# A nanobody against the putative regulatory protein B5G37_04640

The starting design is a nanobody (VHH) that sets all three CDR loops against B5G37_04640, a putative regulatory protein from Bacillota. Every structure and binding outcome here is computed, and none is measured in an experiment.

Target sequence, possibly one domain of the protein: MQLINIGFGNVVSARRVIAVVSPESAPIKRLGQEARDRGMLIDASFGRKTKSVLIMDSGHVVWSSLTPDVLEQRFTTQTQEDGQMGEEE

Starting nanobody: QVQLVETGGGLVQAGGSLRLSCATSGFNVEYVAMGWYRQAPGKERELVASISIEGNTKYADSVKGRFTISRDNAKNTISLEMNSLKPDDTAVYYCNIIKFLGRPGDNWGQGTQVTVSS

Predicted starting complex, target first:
């Protein structure tokens, strides 16, 4: 199972991430507010500026202080590390 | 669970038109960028059209001016209107989430075949 580090040692399962999006658009700000109101918001930015929003297949919304580009690079790097174990695919 | 179902393909003569539809479930198209991809025999799957969360569209040079991507948030669908079709457009067409601002989502539908005869 591929894990993506989203900052401060926190990880999410790559296969459970639907998308990584910018926090700057109005629809994503509304999504974050709705998630907070329902107790489905996970703030992994730890007081720093949110730079990415991860939409999870569970309905959770995760805030990270890492940019989408950095997260994408970690997905690629994590795939390379896990690829040695999962060369079957 | 993310599911994507493509429809609307078929056999059409060059110069013709088709409209593809993508029914989605397990997520809301409103909150993600979406794309249409195609894969011709012996070739890699390629992104041909995308639509951002804000509604901005981008197209591969090979389809600009002929293809139009659209999104219907109420129906949770995206569509691809294809005009002035060419034999080189022959491929299986897939929709998907653009997961990491440039990478497709992990789940693919079966796709819909578009065949353009000369």
């Amino acid at each position: 199972m591929q894990l993506i580090n989203i900052g401060f040692g926190n990880v999410v399962s790559a296969r459970r991430v639907i998308a990584v999006v910018s926090p700057e658009s109005a629809p994503i700000k509304r999504l974050g507010q709705e998630a907070r109101d329902r107790g489905m918001l996970i703030d992994a930015s730890f007081g720093r500026k949110t730079k990415s929003v991860l939409i999870m297949d569970s309905g959770h919304v995760v805030w990270s202080s890492l940019t989408p580009d950095v997260l994408e690079q970690r997905f690629t790097t994590q795939t390379q590390e896990d690829g040695q174990m999962g060369e079957e695919e | 669970q993310v599911q994507l179902v493509e429809t609307g393909g078929g056999l059409v003569q060059a110069g013709g038109s088709l409209r593809l539809s993508c029914a989605t479930s397990g997520f809301n198209v409103e909150y993600v960028a979406m794309g249409w991809y195609r894969q011709a025999p012996g070739k890699e799957r390629e992104l041909v059209a995308s639509i951002s969360i804000e509604g901005n569209t981008k197209y591969a040079d090979s389809v600009k001016g002929r293809f139009t991507i659209s999104r219907d948030n109420a129906k949770n669908t995206i569509s691809l209107e294809m005009n002035s079709l060419k034999p080189d457009d022959t491929a299986v067409y897939y929709c998907n989430i653009i997961k990491f601002l440039g990478r497709p989502g992990d789940n693919w539908g079966q796709g819909t075949q578009v065949t353009v005869s000369s």

Numbering is sequential along each chain, not by an antibody scheme. In CDR1, F27 and V32 rest on target strand residues I18 and A19, Y31 covers target helix residues P27, I28 and L31, and E30 pairs with target R30. In CDR2, I53 meets target V21, P27 and I28. In CDR3, K99 hydrogen-bonds to the target backbone, while F100 and R103 lie against the helix bearing target F75.

Substitutions are always in the nanobody, and each variant is compared with the parent sequence, meaning the best design so far.

## The CDR1 and CDR3 contacts

Problem: Is Y31I with L101W harmful or helpful?

Solution: Very harmful, by prediction. Binder Y31 covers target P27, I28 and L31, whereas binder L101 has no stable contact. The variant cannot be placed reliably on the target. Losing the broad aromatic ring may be responsible, but so may adding a bulky tryptophan.

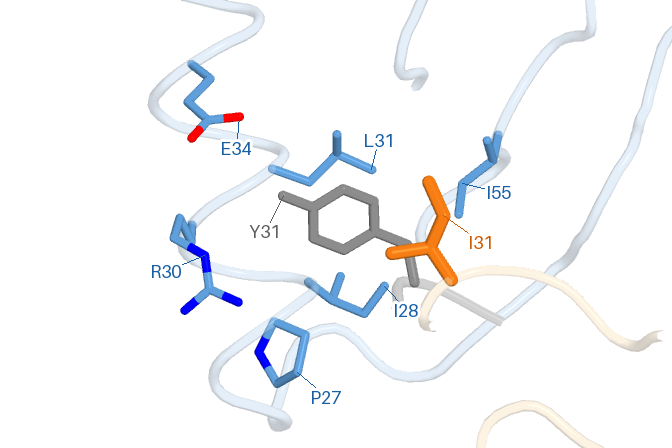
Y31I, with the old side chain gray, the new one orange, and target residues including P27, I28 and L31 blue. Each close-up shows one of several predicted models, with close polar atoms joined by dashes; some don't hold up in repeat predictions, and the text doesn't count them.

Problem: What is the verdict on K99L with D106E?

Solution: Strongly detrimental to predicted binding, with no dependable pose. Binder K99 hydrogen-bonds to the backbone of target A14 and V17, which a leucine side chain cannot do. Binder D106 only grazes target R15, making the lysine the likelier loss.

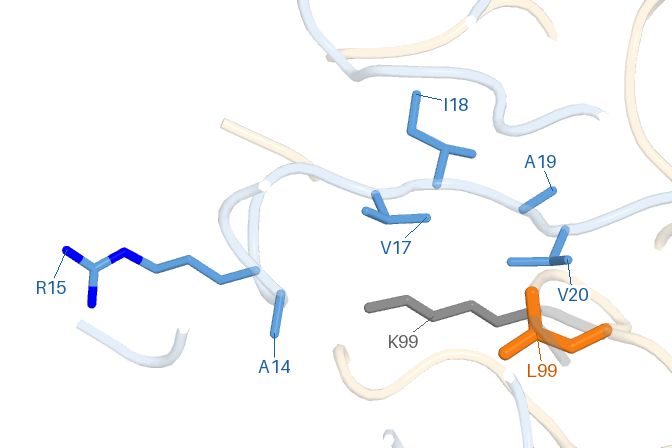
K99L beside target A14, V17 and V20.

Problem: Would dropping the F27I, R103M variant mean missing a better binder?

Solution: No, predicted binding declines sharply and the placement becomes uncertain. Binder F27 rests on target I18, while R103 lies against target F75 and hydrogen-bonds to T76. An aromatic ring and a charged hydrogen-bond donor leave together, so their effects cannot be separated.

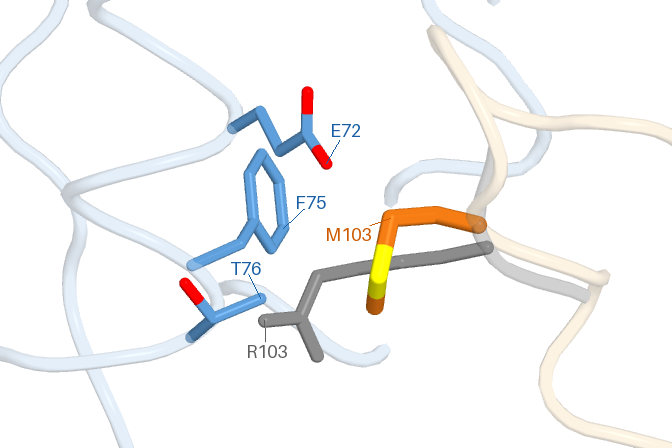
R103M near target E72, F75 and T76.

Problem: Does Y31T with V32I give the target a stronger partner?

Solution: No, a far weaker one is predicted, without a convincing pose. Threonine may be too small to replace tyrosine across target P27, I28 and L31, and isoleucine may crowd target A19 where valine fits.

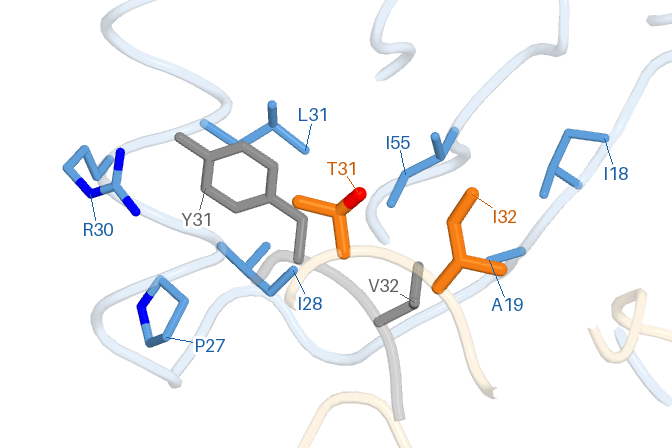
Y31T and V32I facing target A19, P27, I28 and L31.

Problem: How does G26L with D106S affect recognition of the target?

Solution: Modelled recognition suffers badly, and no clear pose emerges. Binder G26 and D106 merely brush target I18 and R15, respectively, so contacts do not explain this. Glycine may permit a loop shape that leucine disfavors.

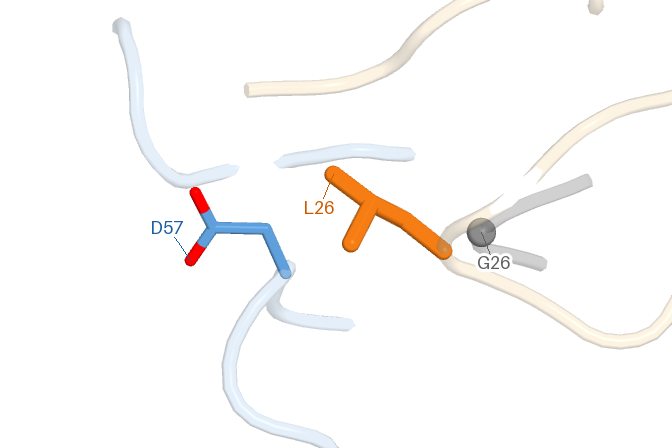
G26L with target D57.

Problem: What does V32I with R103L do to affinity?

Solution: It greatly lowers predicted affinity and leaves the pose unresolved. Leucine cannot reproduce arginine's hydrogen bond to target T76, and isoleucine adds bulk at target A19. Either could matter.

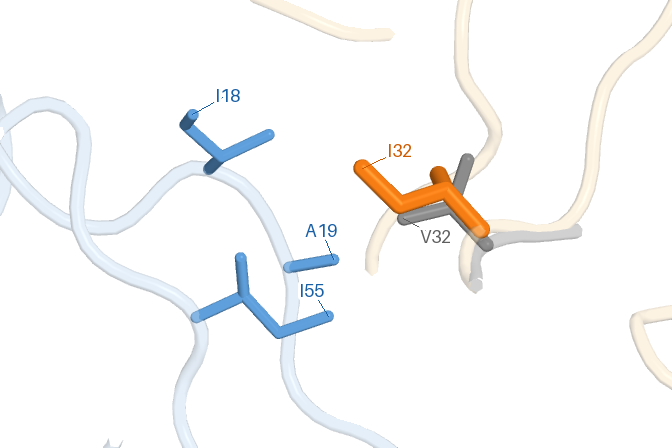
V32I beside target I18, A19 and I55.

## CDR1 and the helix bearing target R30

Problem: Is E30Q harmful or helpful?

Solution: Harmful, according to the prediction. The salt bridge to target R30 disappears, and glutamine only skims target P27. New contacts from binder F100 and L101 to target D69 and E72 do not compensate. Since glutamine is about glutamate's size, the charge probably matters.

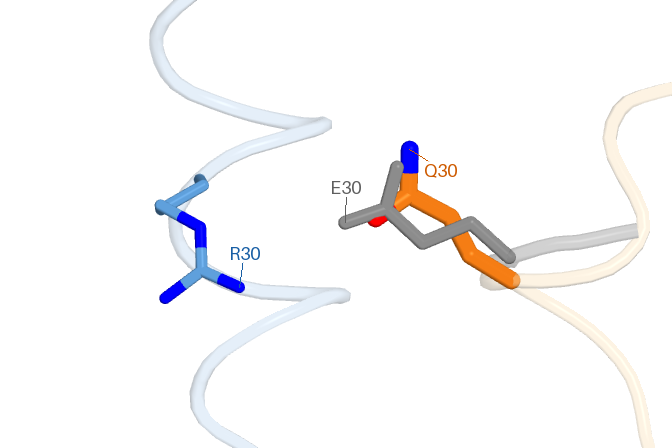
E30Q opposite target R30.

Problem: What is the verdict on Y31L with V32I?

Solution: Highly detrimental in the model, with no trustworthy placement. Leucine keeps a hydrophobic group for target P27, I28 and L31 but lacks tyrosine's flat face. The extra bulk at target A19 again prevents blaming one substitution.

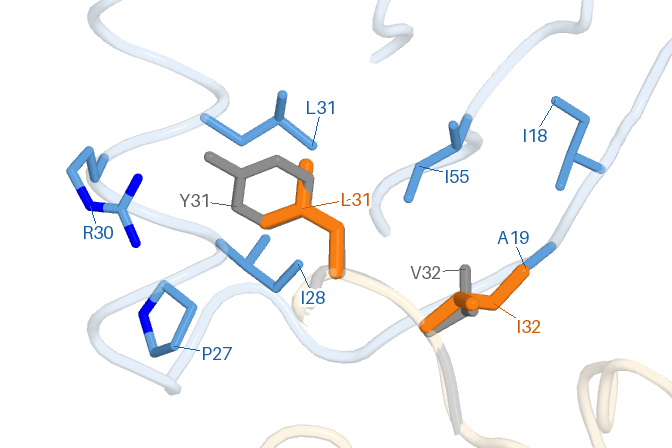
Y31L and V32I laid onto the parent's pose, near target A19, P27, I28 and L31.

## CDR3 along the target strand and neighboring helix

Problem: Would dropping I97L mean missing a better binder?

Solution: Yes, it is predicted to bind better. Isoleucine scarcely reaches target I18 and A19, whereas leucine settles against I18. Moving the branch point away from the backbone seems to suit this hydrophobic spot. I97L joins the parent sequence.

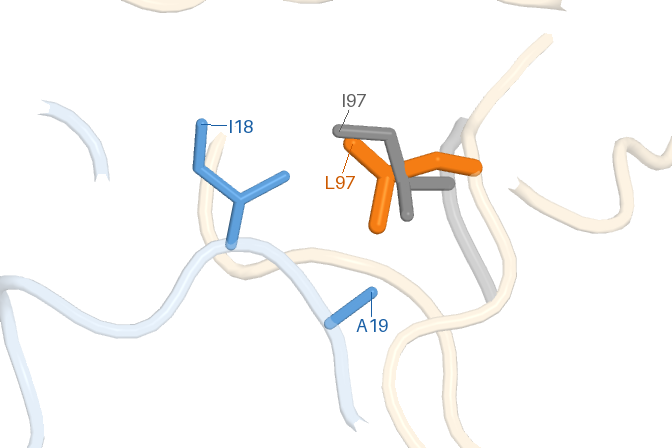
I97L beside target I18 and A19.

Problem: Does L101P give the target a stronger partner?

Solution: Yes, a stronger one is predicted, and L101P is carried forward. In the parent, leucine grazes target D69 and E72. Proline grazes only E72, and binder R103 loses its packing and salt bridge with that residue. Contacts therefore do not explain the gain, though proline may steady the loop.

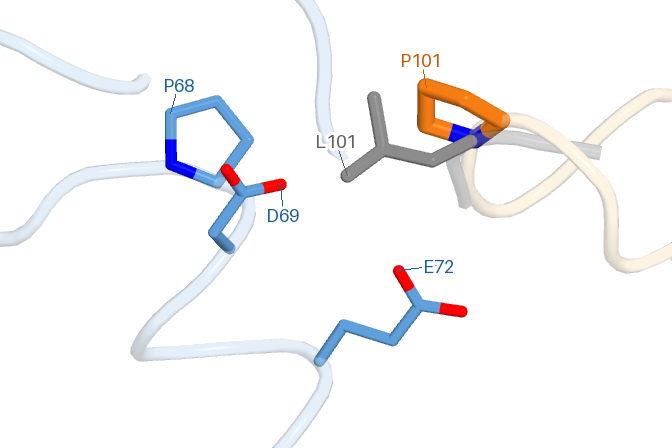
L101P near target P68, D69 and E72.

Problem: How does K99P affect recognition?

Solution: Predicted recognition suffers greatly. Lysine hydrogen-bonds to the backbone of target V17 and lies against V17, I18 and F75. Proline keeps the main-chain bond to target V20 but otherwise contacts just A19, while binder R103 regains packing with target E72. The lost lysine contacts probably outweigh these additions.

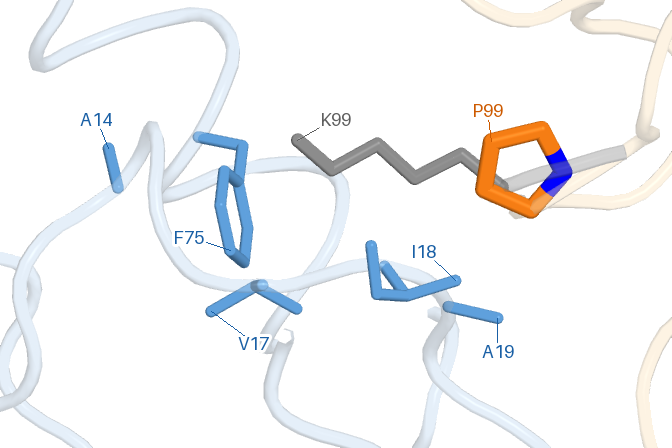
K99P among target V17, I18, A19 and F75.

## The rim and center of the interface

Problem: What does G26L alone do to affinity?

Solution: It lowers predicted affinity steeply. Both residues make only glancing contact with target I18, so the cause may lie within CDR1, where glycine could allow backbone angles that leucine resists.

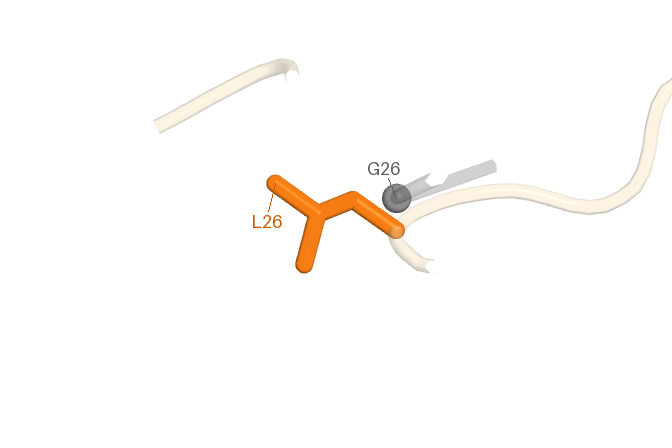
G26L, with no target residue close enough to be drawn.

Problem: Is K99I harmful or helpful?

Solution: Very harmful in the prediction, which finds no reliable pose. Isoleucine is hydrophobic like lysine's stem, but lacks its reach and the amino group that bonds to the backbone of target V17. Hydrophobicity alone appears insufficient.

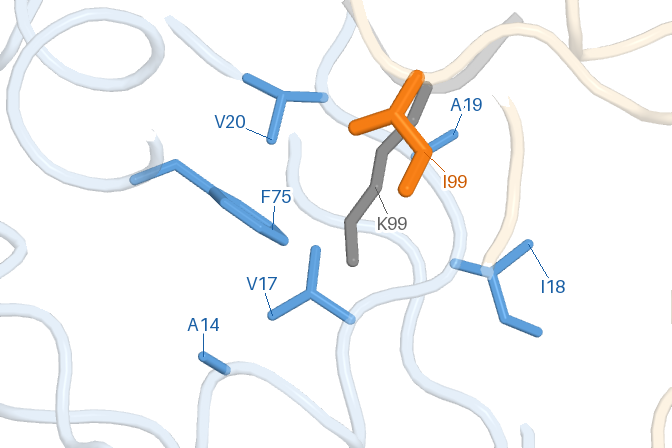
K99I among target A14, V17, I18 and F75.

Problem: What is the verdict on R103W?

Solution: Severely detrimental to modelled binding, with no settled placement. In this parent, R103 only brushes target E72, F75 and T76, so lost contacts explain little. A rigid indole may not fit where flexible arginine does.

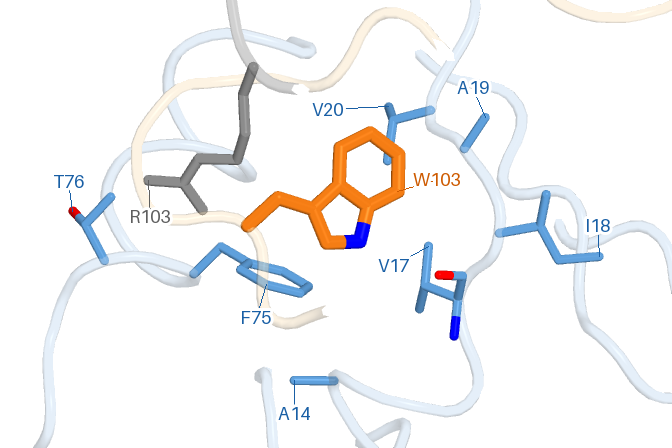
R103W laid onto the parent's pose, with target V17, V20, F75 and T76.

## The hydrophobic patches and the strand between them

Problem: Would dropping the Y31D, F100P variant mean missing a better binder?

Solution: No, predicted binding falls heavily and the pose is uncertain. Aspartate brings charge to the nonpolar patch of target P27, I28 and L31. Proline removes the ring lying against target V20, L71, E72 and F75. Both are plausible causes.

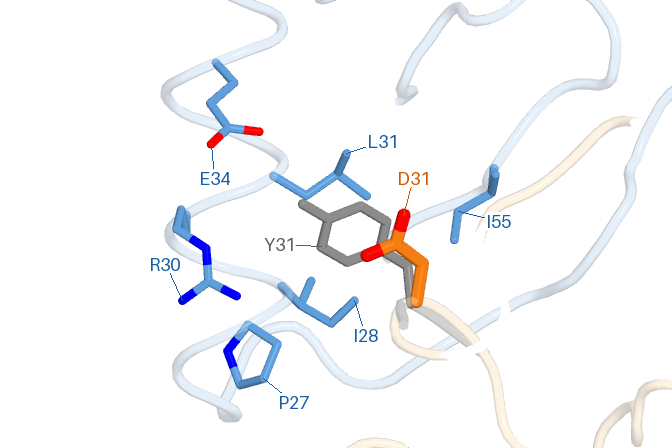
Y31D laid onto the parent's pose, near target P27, I28 and L31.

Problem: Does N28T with F100L give the target a stronger partner?

Solution: Yes, the computed binding is stronger, and both substitutions enter the parent sequence. Binder position 28 has no lasting contact before or after. Leucine retains phenylalanine's contacts with target V20, E72 and F75 but not L71. It may fit more comfortably, yet the contacts show no clear gain and neither substitution is tested alone.

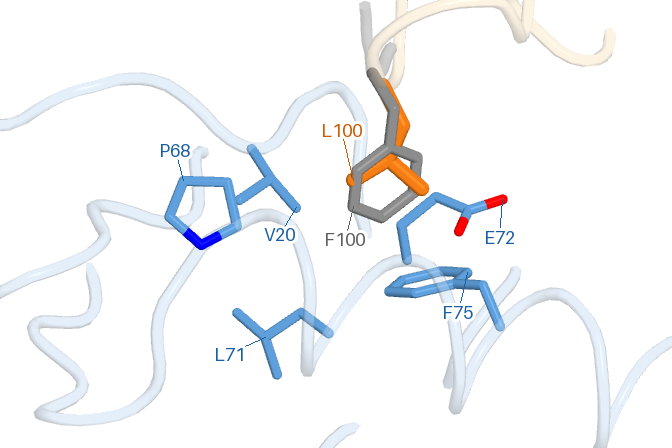
F100L beside target V20, L71, E72 and F75.

Problem: How does F27V with I53Y affect recognition?

Solution: Recognition is predicted to suffer greatly. Valine still meets target I18, though with a smaller side chain. Tyrosine keeps target V21 and I28, trades P27 for S25, and hydrogen-bonds to the backbone of S22. Poorer packing at either site may outweigh that new bond.

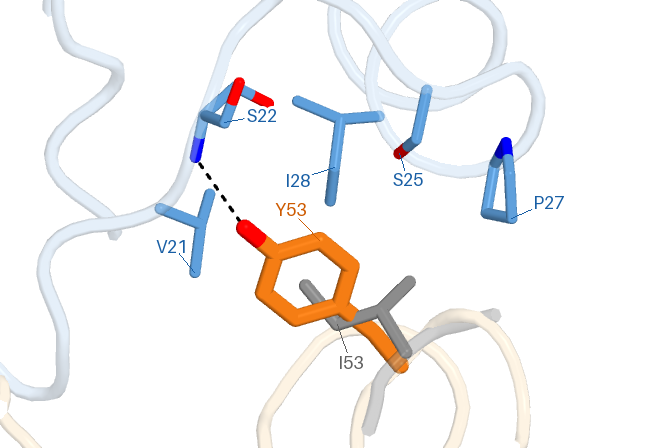
I53Y among target V21, S22, S25, P27 and I28.

Problem: What does K99H do to affinity?

Solution: It lowers expected affinity sharply. Histidine preserves packing with target V17 and F75 and the main-chain bond to V20, but its other hydrogen bonds go to the backbone of V17 and I18 instead of A14 and V17. With so much retained, lysine's reach or positive charge may be the difference.

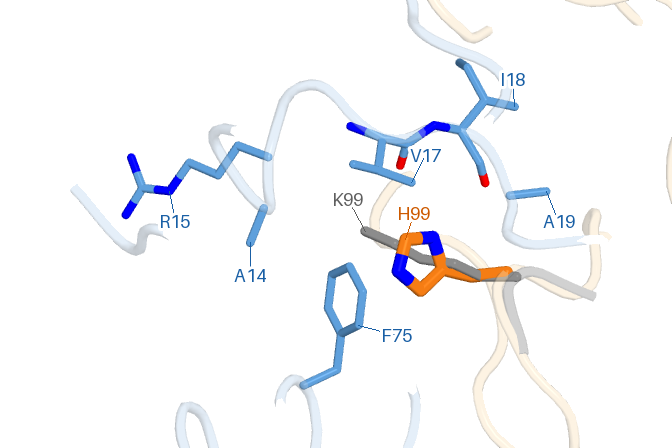
K99H among target A14, V17, I18 and F75.

## The whole interface

The best design carries N28T, I97L, F100L and L101P. It has a confidently modelled interface and is predicted to bind far better than the start.

Final sequence: QVQLVETGGGLVQAGGSLRLSCATSGFTVEYVAMGWYRQAPGKERELVASISIEGNTKYADSVKGRFTISRDNAKNTISLEMNSLKPDDTAVYYCNLIKLPGRPGDNWGQGTQVTVSS

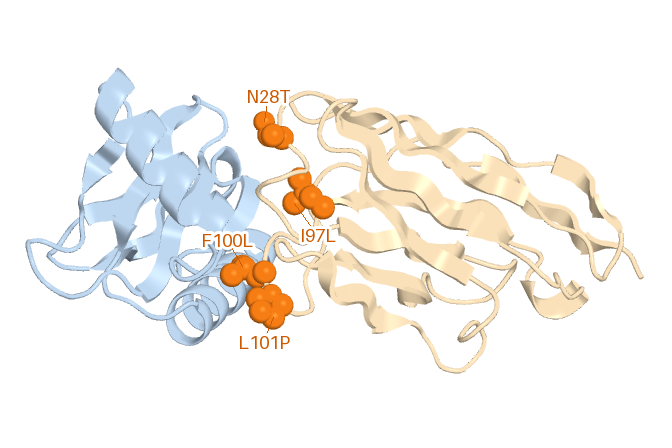
The final complex, with the target pale blue, the binder pale orange and the side chains that differ from the start as orange spheres.

Along the target strand, the predictions favor lysine at binder position 99, offering a long stem for packing and a charged tip for backbone hydrogen bonds. They also favor leucine at 97 against target I18. Nearby, they prefer proline at 101 and accept leucine at 100 against target V20 and F75, a gain seen only alongside N28T.

Opposite target R30, they favor glutamate at binder position 30. The best design also retains F27, Y31, V32 and I53 on the target's hydrophobic surface, although the evidence for each comes only from paired substitutions.

The predictions argue against neutralizing binder E30, replacing K99 with proline, isoleucine or histidine, and introducing leucine at 26 or tryptophan at 103, even where the original residue makes little contact.